Biochemist: The target is the C-lysozyme inhibitor from Enterobacterales: MKKILLVVALTMGSFIANAADKPYLFDFIQAKESGAAYNRLVERYRLPSWVRNGGTSFPADEVVIKGVKYQVLSGCKPHHCPVQSIAILYSPDNGAIHGLFSEYDMKSDRQTLSWMNLNPTDSAEMRSILFNRLNGGASH

The starting design is a 68-residue minibinder: MRLRFLSIRFTYWQLPDGSWGVELTLAVRDGDGNTRERTATREVAEIDFEEVQRLRNEVAREHNIDLN

Backbone model:
């Protein structure tokens, strides 16, 4: 009884604490359901190869959009973060995934933003969250 | 409107006077089911998401693109 209760308590506490607090984009990609959704997004939009591995990853945030919980994740091209970056919105509740890919062309000094897998008219809040994740209030 | 909005690509660069050049590329579907692109260029004082939305709506109107 004592040994069994101790193991169960430690296991449950460990899973809850580790799972809830700090997924990085790399961890998100390794998980079965979210990883499958991410891989479909990468393939559909023919994103660069570093995106498959998540690149330089950052800790997730959480947001609620119209009553649905989303994780906000991001990563950038290793050693070249200003050149290419990605942001992701994912709902573990319904499996929806959305993205923003940002690319800087040093020759032309141009920044290009491409939103991915979004309703074209009813996604302004999602597009704003993804924009701010990558730009952090750019031009402010 | 015959053209249905599918997606937006938003490109920007800083101009010598500190303002911004912006190019919007709207992917649309025409009445035959083909994907087309409509492109517009603007100059704006600042880049933020409110400007992205305003410019998208403006360009869609100019090209008779249905945002619904």

Where do they meet?

Structural biologist: The binder's first strand pairs with the target strand running from Asp109 to Trp115. Its first helix faces the target loop from Pro120 to Ser123 and the helix bearing Ala124, Arg127, Ser128 and Phe131. All structures and binding outcomes here are computed rather than measured.

Biochemist: The first mutant combines p.Phe10Glu and p.Tyr12Phe. What happens to binding?

Structural biologist: Improvement, predicted to be large. Both strand positions keep their backbone hydrogen bonds, to target Leu113 and Gln111 respectively. Glu10 trades packing on Leu113 for a hydrogen bond to target Trp115, while Phe12 rests on Leu113 but no longer on Gln111. The binder's helix adjusts too, with Gln53 switching its hydrogen bond from target Arg127 to the Thr121 backbone. Neither change can take sole credit, and both enter the running best.

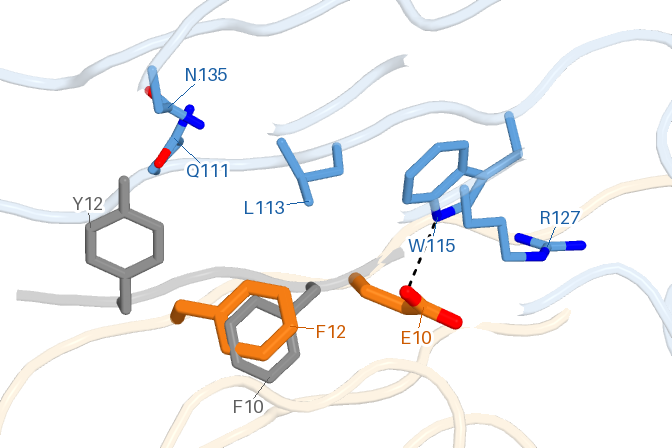
Changes p.Phe10Glu and p.Tyr12Phe, with old side chains gray, new ones orange, and target residues, including Gln111, Leu113 and Trp115, blue. These views use one predicted model apiece and draw its polar contacts as dashes; a bond that most other predictions lack is treated as absent in the text.

Biochemist: Would you expect p.Phe12Leu to destabilise the complex?

Structural biologist: No, predicted stability stays about the same. Leucine preserves the backbone bond to target Gln111 and the packing on Leu113, and also reaches Phe131. An aromatic ring seems dispensable here, though the running best keeps Phe12.

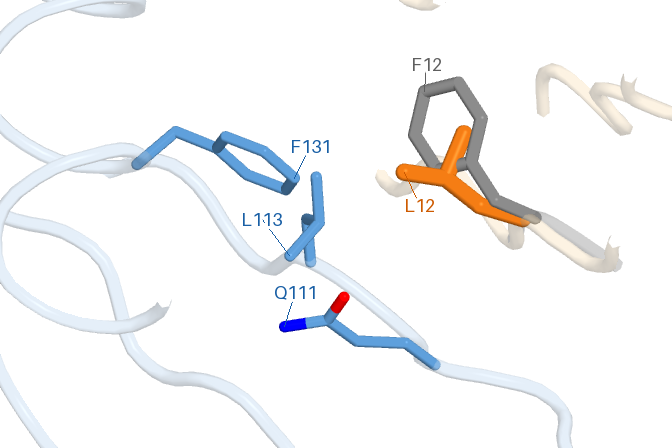
Change p.Phe12Leu beside target Gln111, Leu113 and Phe131.

Biochemist: Rate p.Phe5Met: helps, hurts, or neutral?

Structural biologist: Neutral, by prediction. Early in the binder's first strand, either side chain lies against target Pro120, suggesting that a flexible hydrophobic group covers proline about as well as a ring does. Binder Ile8 loses its packing on target Trp115 at no evident cost. Phe5 stays.

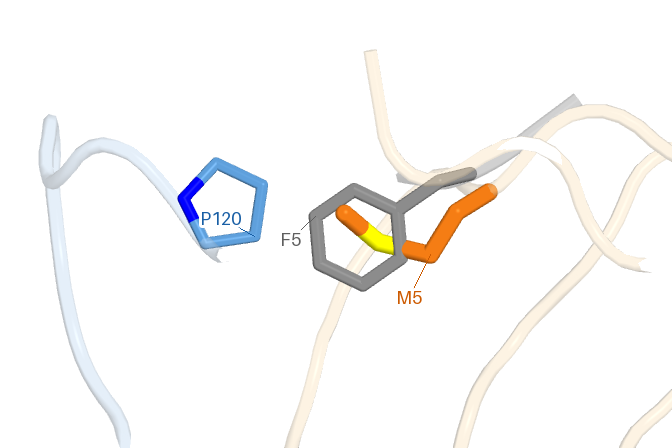
Change p.Phe5Met beside target Pro120.

Biochemist: How should p.Glu50Met rank against the running best?

Structural biologist: Level with it in predicted binding. This helix position touches target Ala124 as either glutamate or methionine, so its charge appears to matter little. Glu50 is retained.

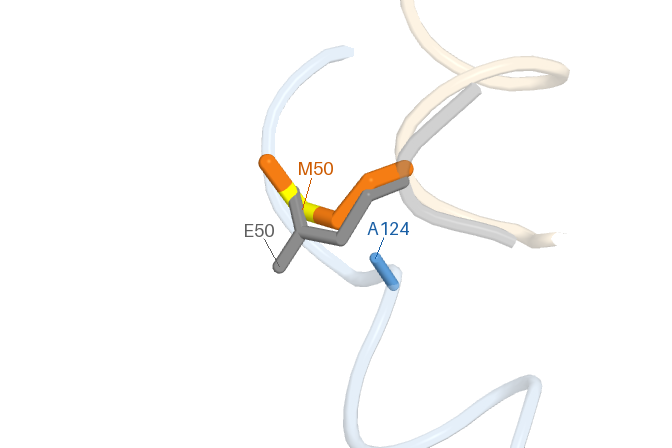
Change p.Glu50Met beside target Ala124.

Biochemist: Give me a verdict on p.Glu10Leu together with p.Ile47Thr.

Structural biologist: Decline, and the predicted drop is large. In the running best, Glu10 hydrogen-bonds to target Trp115, and Ile47, in a binder loop, leans on target Phe131. The mutant cannot be placed reliably, so its contacts are unknown. Leucine lacks a hydrogen-bonding side chain and threonine offers less hydrophobic surface, so either could be responsible. Neither is kept.

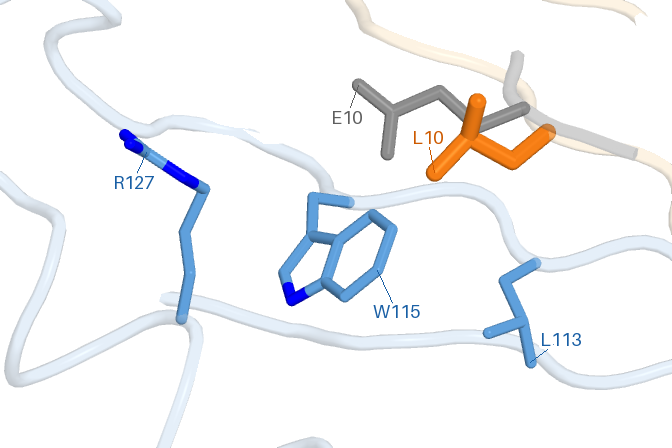
Change p.Glu10Leu with target Leu113, Trp115 and Arg127.

Biochemist: Is p.Thr11His likely to destabilise the complex?

Structural biologist: Yes, it is predicted to be strongly destabilised. Thr11, within the paired strand, nestles against target Arg110 and Thr112 and hydrogen-bonds to the latter. With histidine, no dependable binding arrangement emerges. Threonine's small, branched side chain suits a strand, and a bulkier ring may not fit the same space. Thr11 remains.

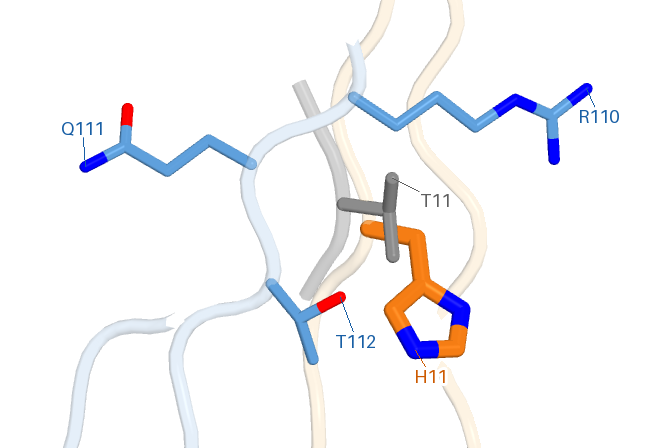
Change p.Thr11His with target Arg110, Gln111 and Thr112.

Biochemist: Does p.Phe12Asn help, hurt, or make no difference?

Structural biologist: It hurts predicted binding severely. Phe12 covers target Leu113 and bonds to the Gln111 backbone, whereas the mutant's position on the target is uncertain. Since leucine is tolerated, the likely problem is that small, polar asparagine cannot supply hydrophobic packing. The change is dropped.

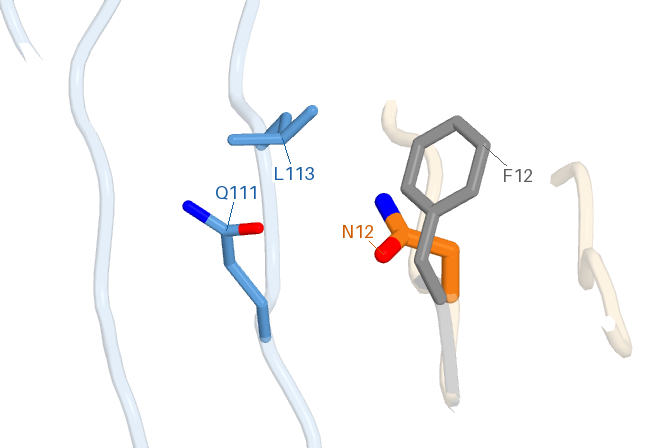
Change p.Phe12Asn with target Gln111 and Leu113.

Biochemist: Where does p.Glu10Gln stand relative to the running best?

Structural biologist: Far below it in predicted binding. Glu10 bonds to target Trp115 and the Leu113 backbone, but glutamine yields no trustworthy complex. It has nearly the same shape as glutamate and can still form hydrogen bonds, so the result points to a role for the negative charge. Glu10 stays.

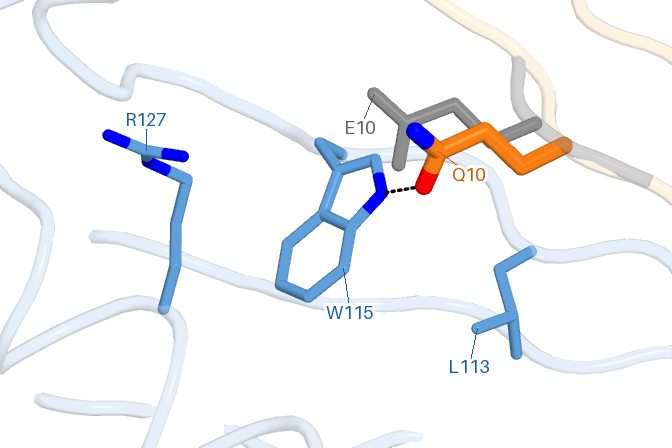
Change p.Glu10Gln with target Leu113, Trp115 and Arg127.

Biochemist: What effect does p.Glu50Trp have on binding?

Structural biologist: None, or nearly none, is predicted. Tryptophan keeps the contact with target Ala124 and spreads onto Glu125 and Ser128, while binder Gln53 loses a hydrogen bond to the target Asp122 backbone. Gain and loss may cancel, or this position may simply contribute little, as methionine also suggests. The running best is unchanged.

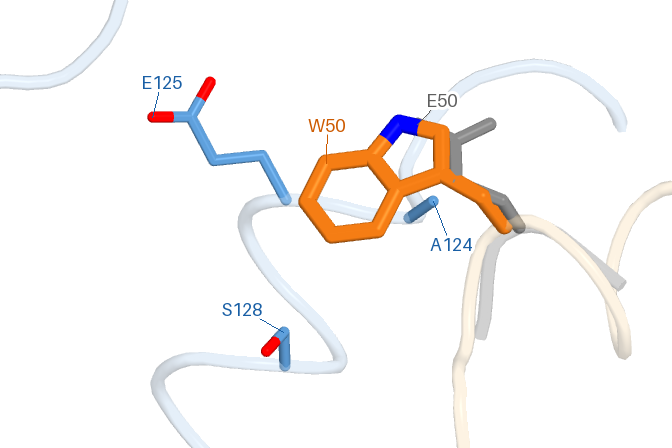
Change p.Glu50Trp beside target Ala124, Glu125 and Ser128.

Biochemist: Should I expect p.Ile47Glu to make the complex less stable?

Structural biologist: Yes, much less stable in the prediction. Isoleucine sits against target Phe131, but glutamate finds no lasting partner and the binder shifts. Binder Phe49 comes away from target Leu113, Trp115 and Ala124, although Glu10 gains packing on Trp115. A charge probably suits that aromatic surface poorly, and losing this loop contact may unseat the neighbouring helix. Ile47 is kept.

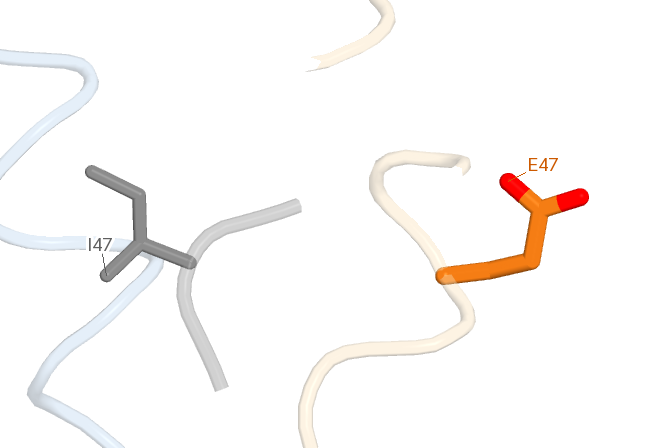
Change p.Ile47Glu, with the old binder laid onto the new pose and no target residue near enough to draw.

Biochemist: How do you rate p.Trp13Ile: helpful, harmful, or neutral?

Structural biologist: Harmful to predicted binding. Both residues touch target Arg110 from the binder's strand. Elsewhere, binder Ile8 loses packing on target Trp115, and binder Arg56 gains it on target Arg127. Those contacts don't clearly explain the drop, though a broad indole ring may cover arginine better than isoleucine can. Trp13 stays.

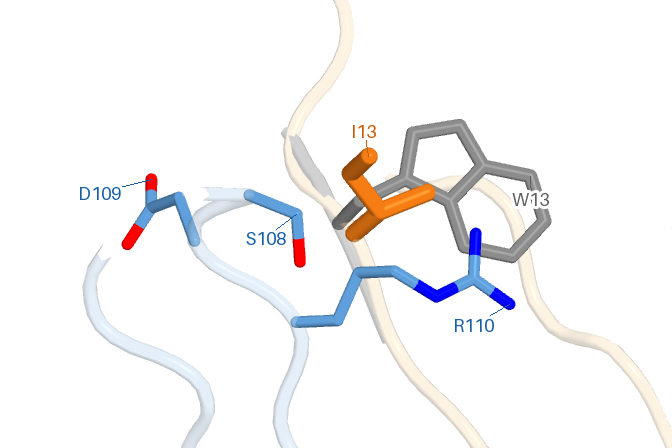
Change p.Trp13Ile near target Ser108, Asp109 and Arg110.

Biochemist: How does p.Asn57Ala compare with the running best?

Structural biologist: It ranks above it in predicted binding. Asn57, on the binder's helix, only grazes target Pro120 and Thr121, and alanine makes no persistent contact. Binder Trp20 now meets target His140, and binder Arg56 lies against target Arg127. The cause is unclear from these contacts, but alanine favors helices and may steady this one. Ala57 joins the running best.

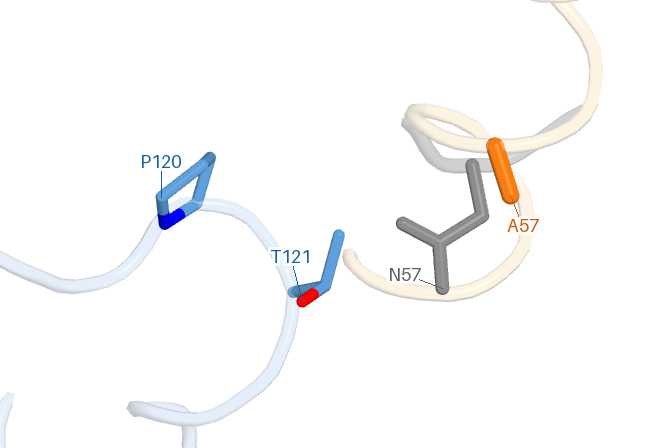
Change p.Asn57Ala near target Pro120 and Thr121.

Biochemist: What verdict describes binding after p.Glu10Arg?

Structural biologist: Decline, a steep one by prediction. Where glutamate bonds to target Leu113 and Trp115, arginine leaves the binder without a credible placement. A longer, positive side chain near target Arg127 could be repelled, which fits the charge preference suggested by glutamine. Glu10 is retained.

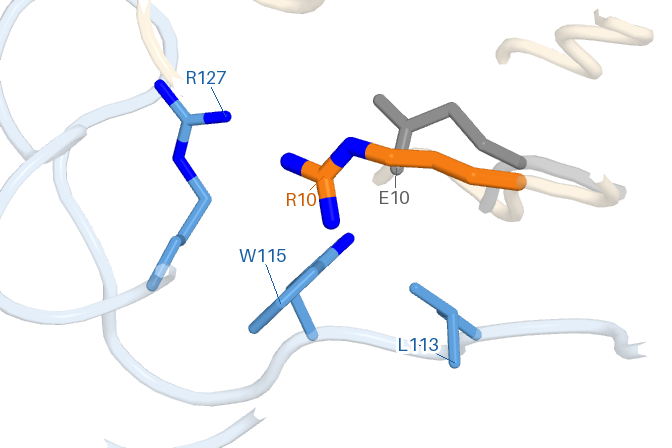
Change p.Glu10Arg, with the mutant laid onto the earlier design's pose, near target Leu113, Trp115 and Arg127.

Biochemist: Would p.Thr11Ala destabilise the complex?

Structural biologist: Yes, the complex is expected to weaken. Alanine still touches target Arg110 but gives up both the packing and the hydrogen bond with Thr112. A new salt bridge from binder Glu23 to target Arg110 apparently fails to compensate. Taken with histidine, this suggests that threonine's size and hydroxyl both suit the position, and it stays.

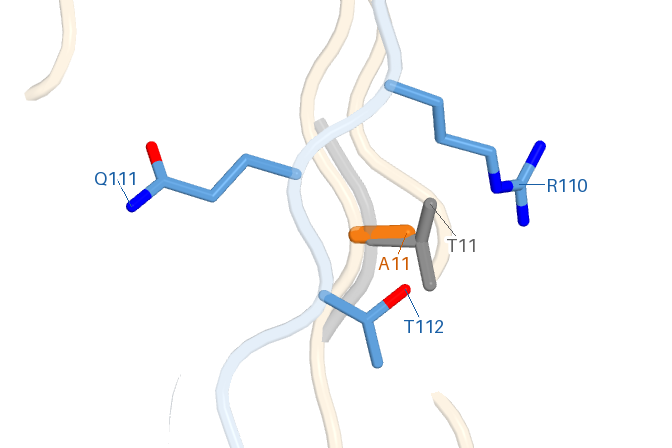
Change p.Thr11Ala beside target Arg110, Gln111 and Thr112.

Biochemist: Rate p.Arg56Val: does it help, hurt, or neither?

Structural biologist: It helps, according to the prediction. Arg56, on the helix, hydrogen-bonds to the target Pro120 backbone but holds its positive charge against target Arg127. Valine instead rests on target Thr121. Binder Glu10 now forms a salt bridge with Arg127 and packs against target Trp115, while binder Trp20 and Leu67 let go of target His140 and Thr121 respectively. Removing the like charge plausibly frees Arg127 to pair with the glutamate. Val56 is carried forward.

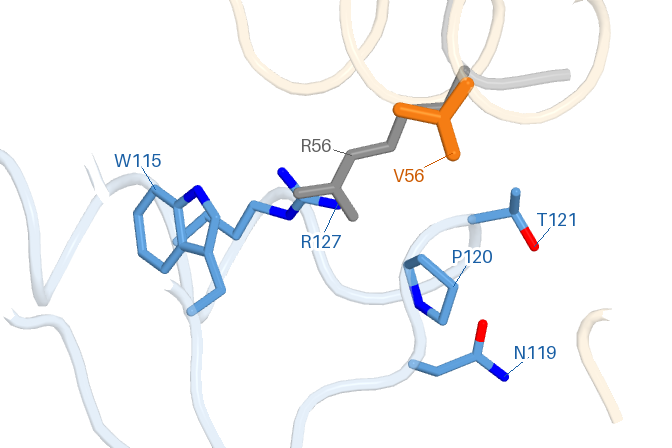
Change p.Arg56Val among target Trp115, Pro120, Thr121 and Arg127.

Biochemist: Where would you rank p.Ile8Leu combined with p.Glu10Val?

Structural biologist: Below the running best in predicted binding. Leu8 keeps isoleucine's backbone bond and packing with target Trp115. Val10 keeps the backbone bond to target Leu113 but loses the Trp115 contacts and the Arg127 salt bridge. Binder Arg9 and Val56 also part from target Ser114 and Thr121 respectively. Losing glutamate is the likelier cause, though this mutant cannot separate the two changes. Neither is adopted.

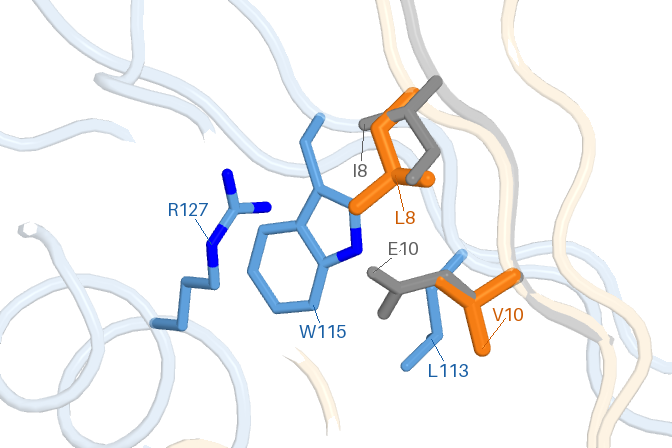
Changes p.Ile8Leu and p.Glu10Val with target Leu113, Trp115 and Arg127.

Biochemist: Which design ranks highest overall?

Structural biologist: The one carrying p.Phe10Glu, p.Tyr12Phe, p.Arg56Val and p.Asn57Ala, which is predicted to bind far better than the start. Its sequence is: MRLRFLSIRETFWQLPDGSWGVELTLAVRDGDGNTRERTATREVAEIDFEEVQRLVAEVAREHNIDLN

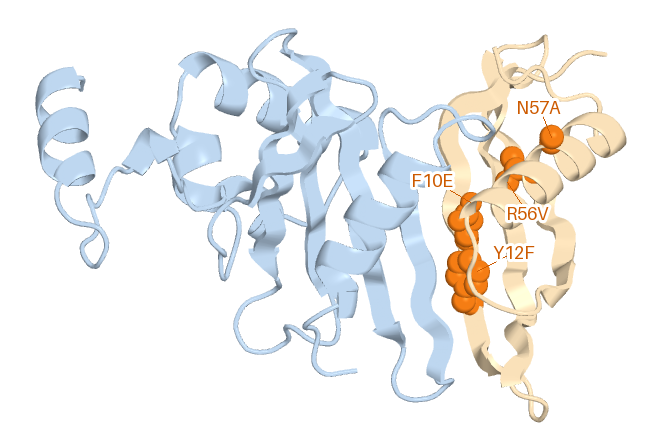
The whole final complex, with the target pale blue, the binder pale orange, and side chains that differ from the start as orange spheres.

Biochemist: So what does this target want from a binder?

Structural biologist: The predictions favor a strand whose positions 8, 10 and 12 pair with the backbone of target Trp115, Leu113 and Gln111. Along it, they prefer glutamate at 10 to engage target Trp115 and Arg127, threonine at 11 for Thr112, a hydrophobic residue such as phenylalanine or leucine at 12 for Leu113, and tryptophan over isoleucine at 13 for Arg110.

Beyond the strand, they favor hydrophobic Ile47 against target Phe131, and small, uncharged residues on the helix, valine at 56 and alanine at 57. Binder Phe49 spans the target's strand and helix, and Gln53 bonds to the backbone from target Thr121 to Ala124, although no mutant tests either directly. There is some freedom at binder position 5, which accepts methionine, and at 50, which accepts methionine or tryptophan.

The predictions argue against neutralising or reversing the charge at binder position 10, histidine or alanine at 11, a small polar residue at 12, a negative charge at 47, and a positive charge at 56 beside target Arg127.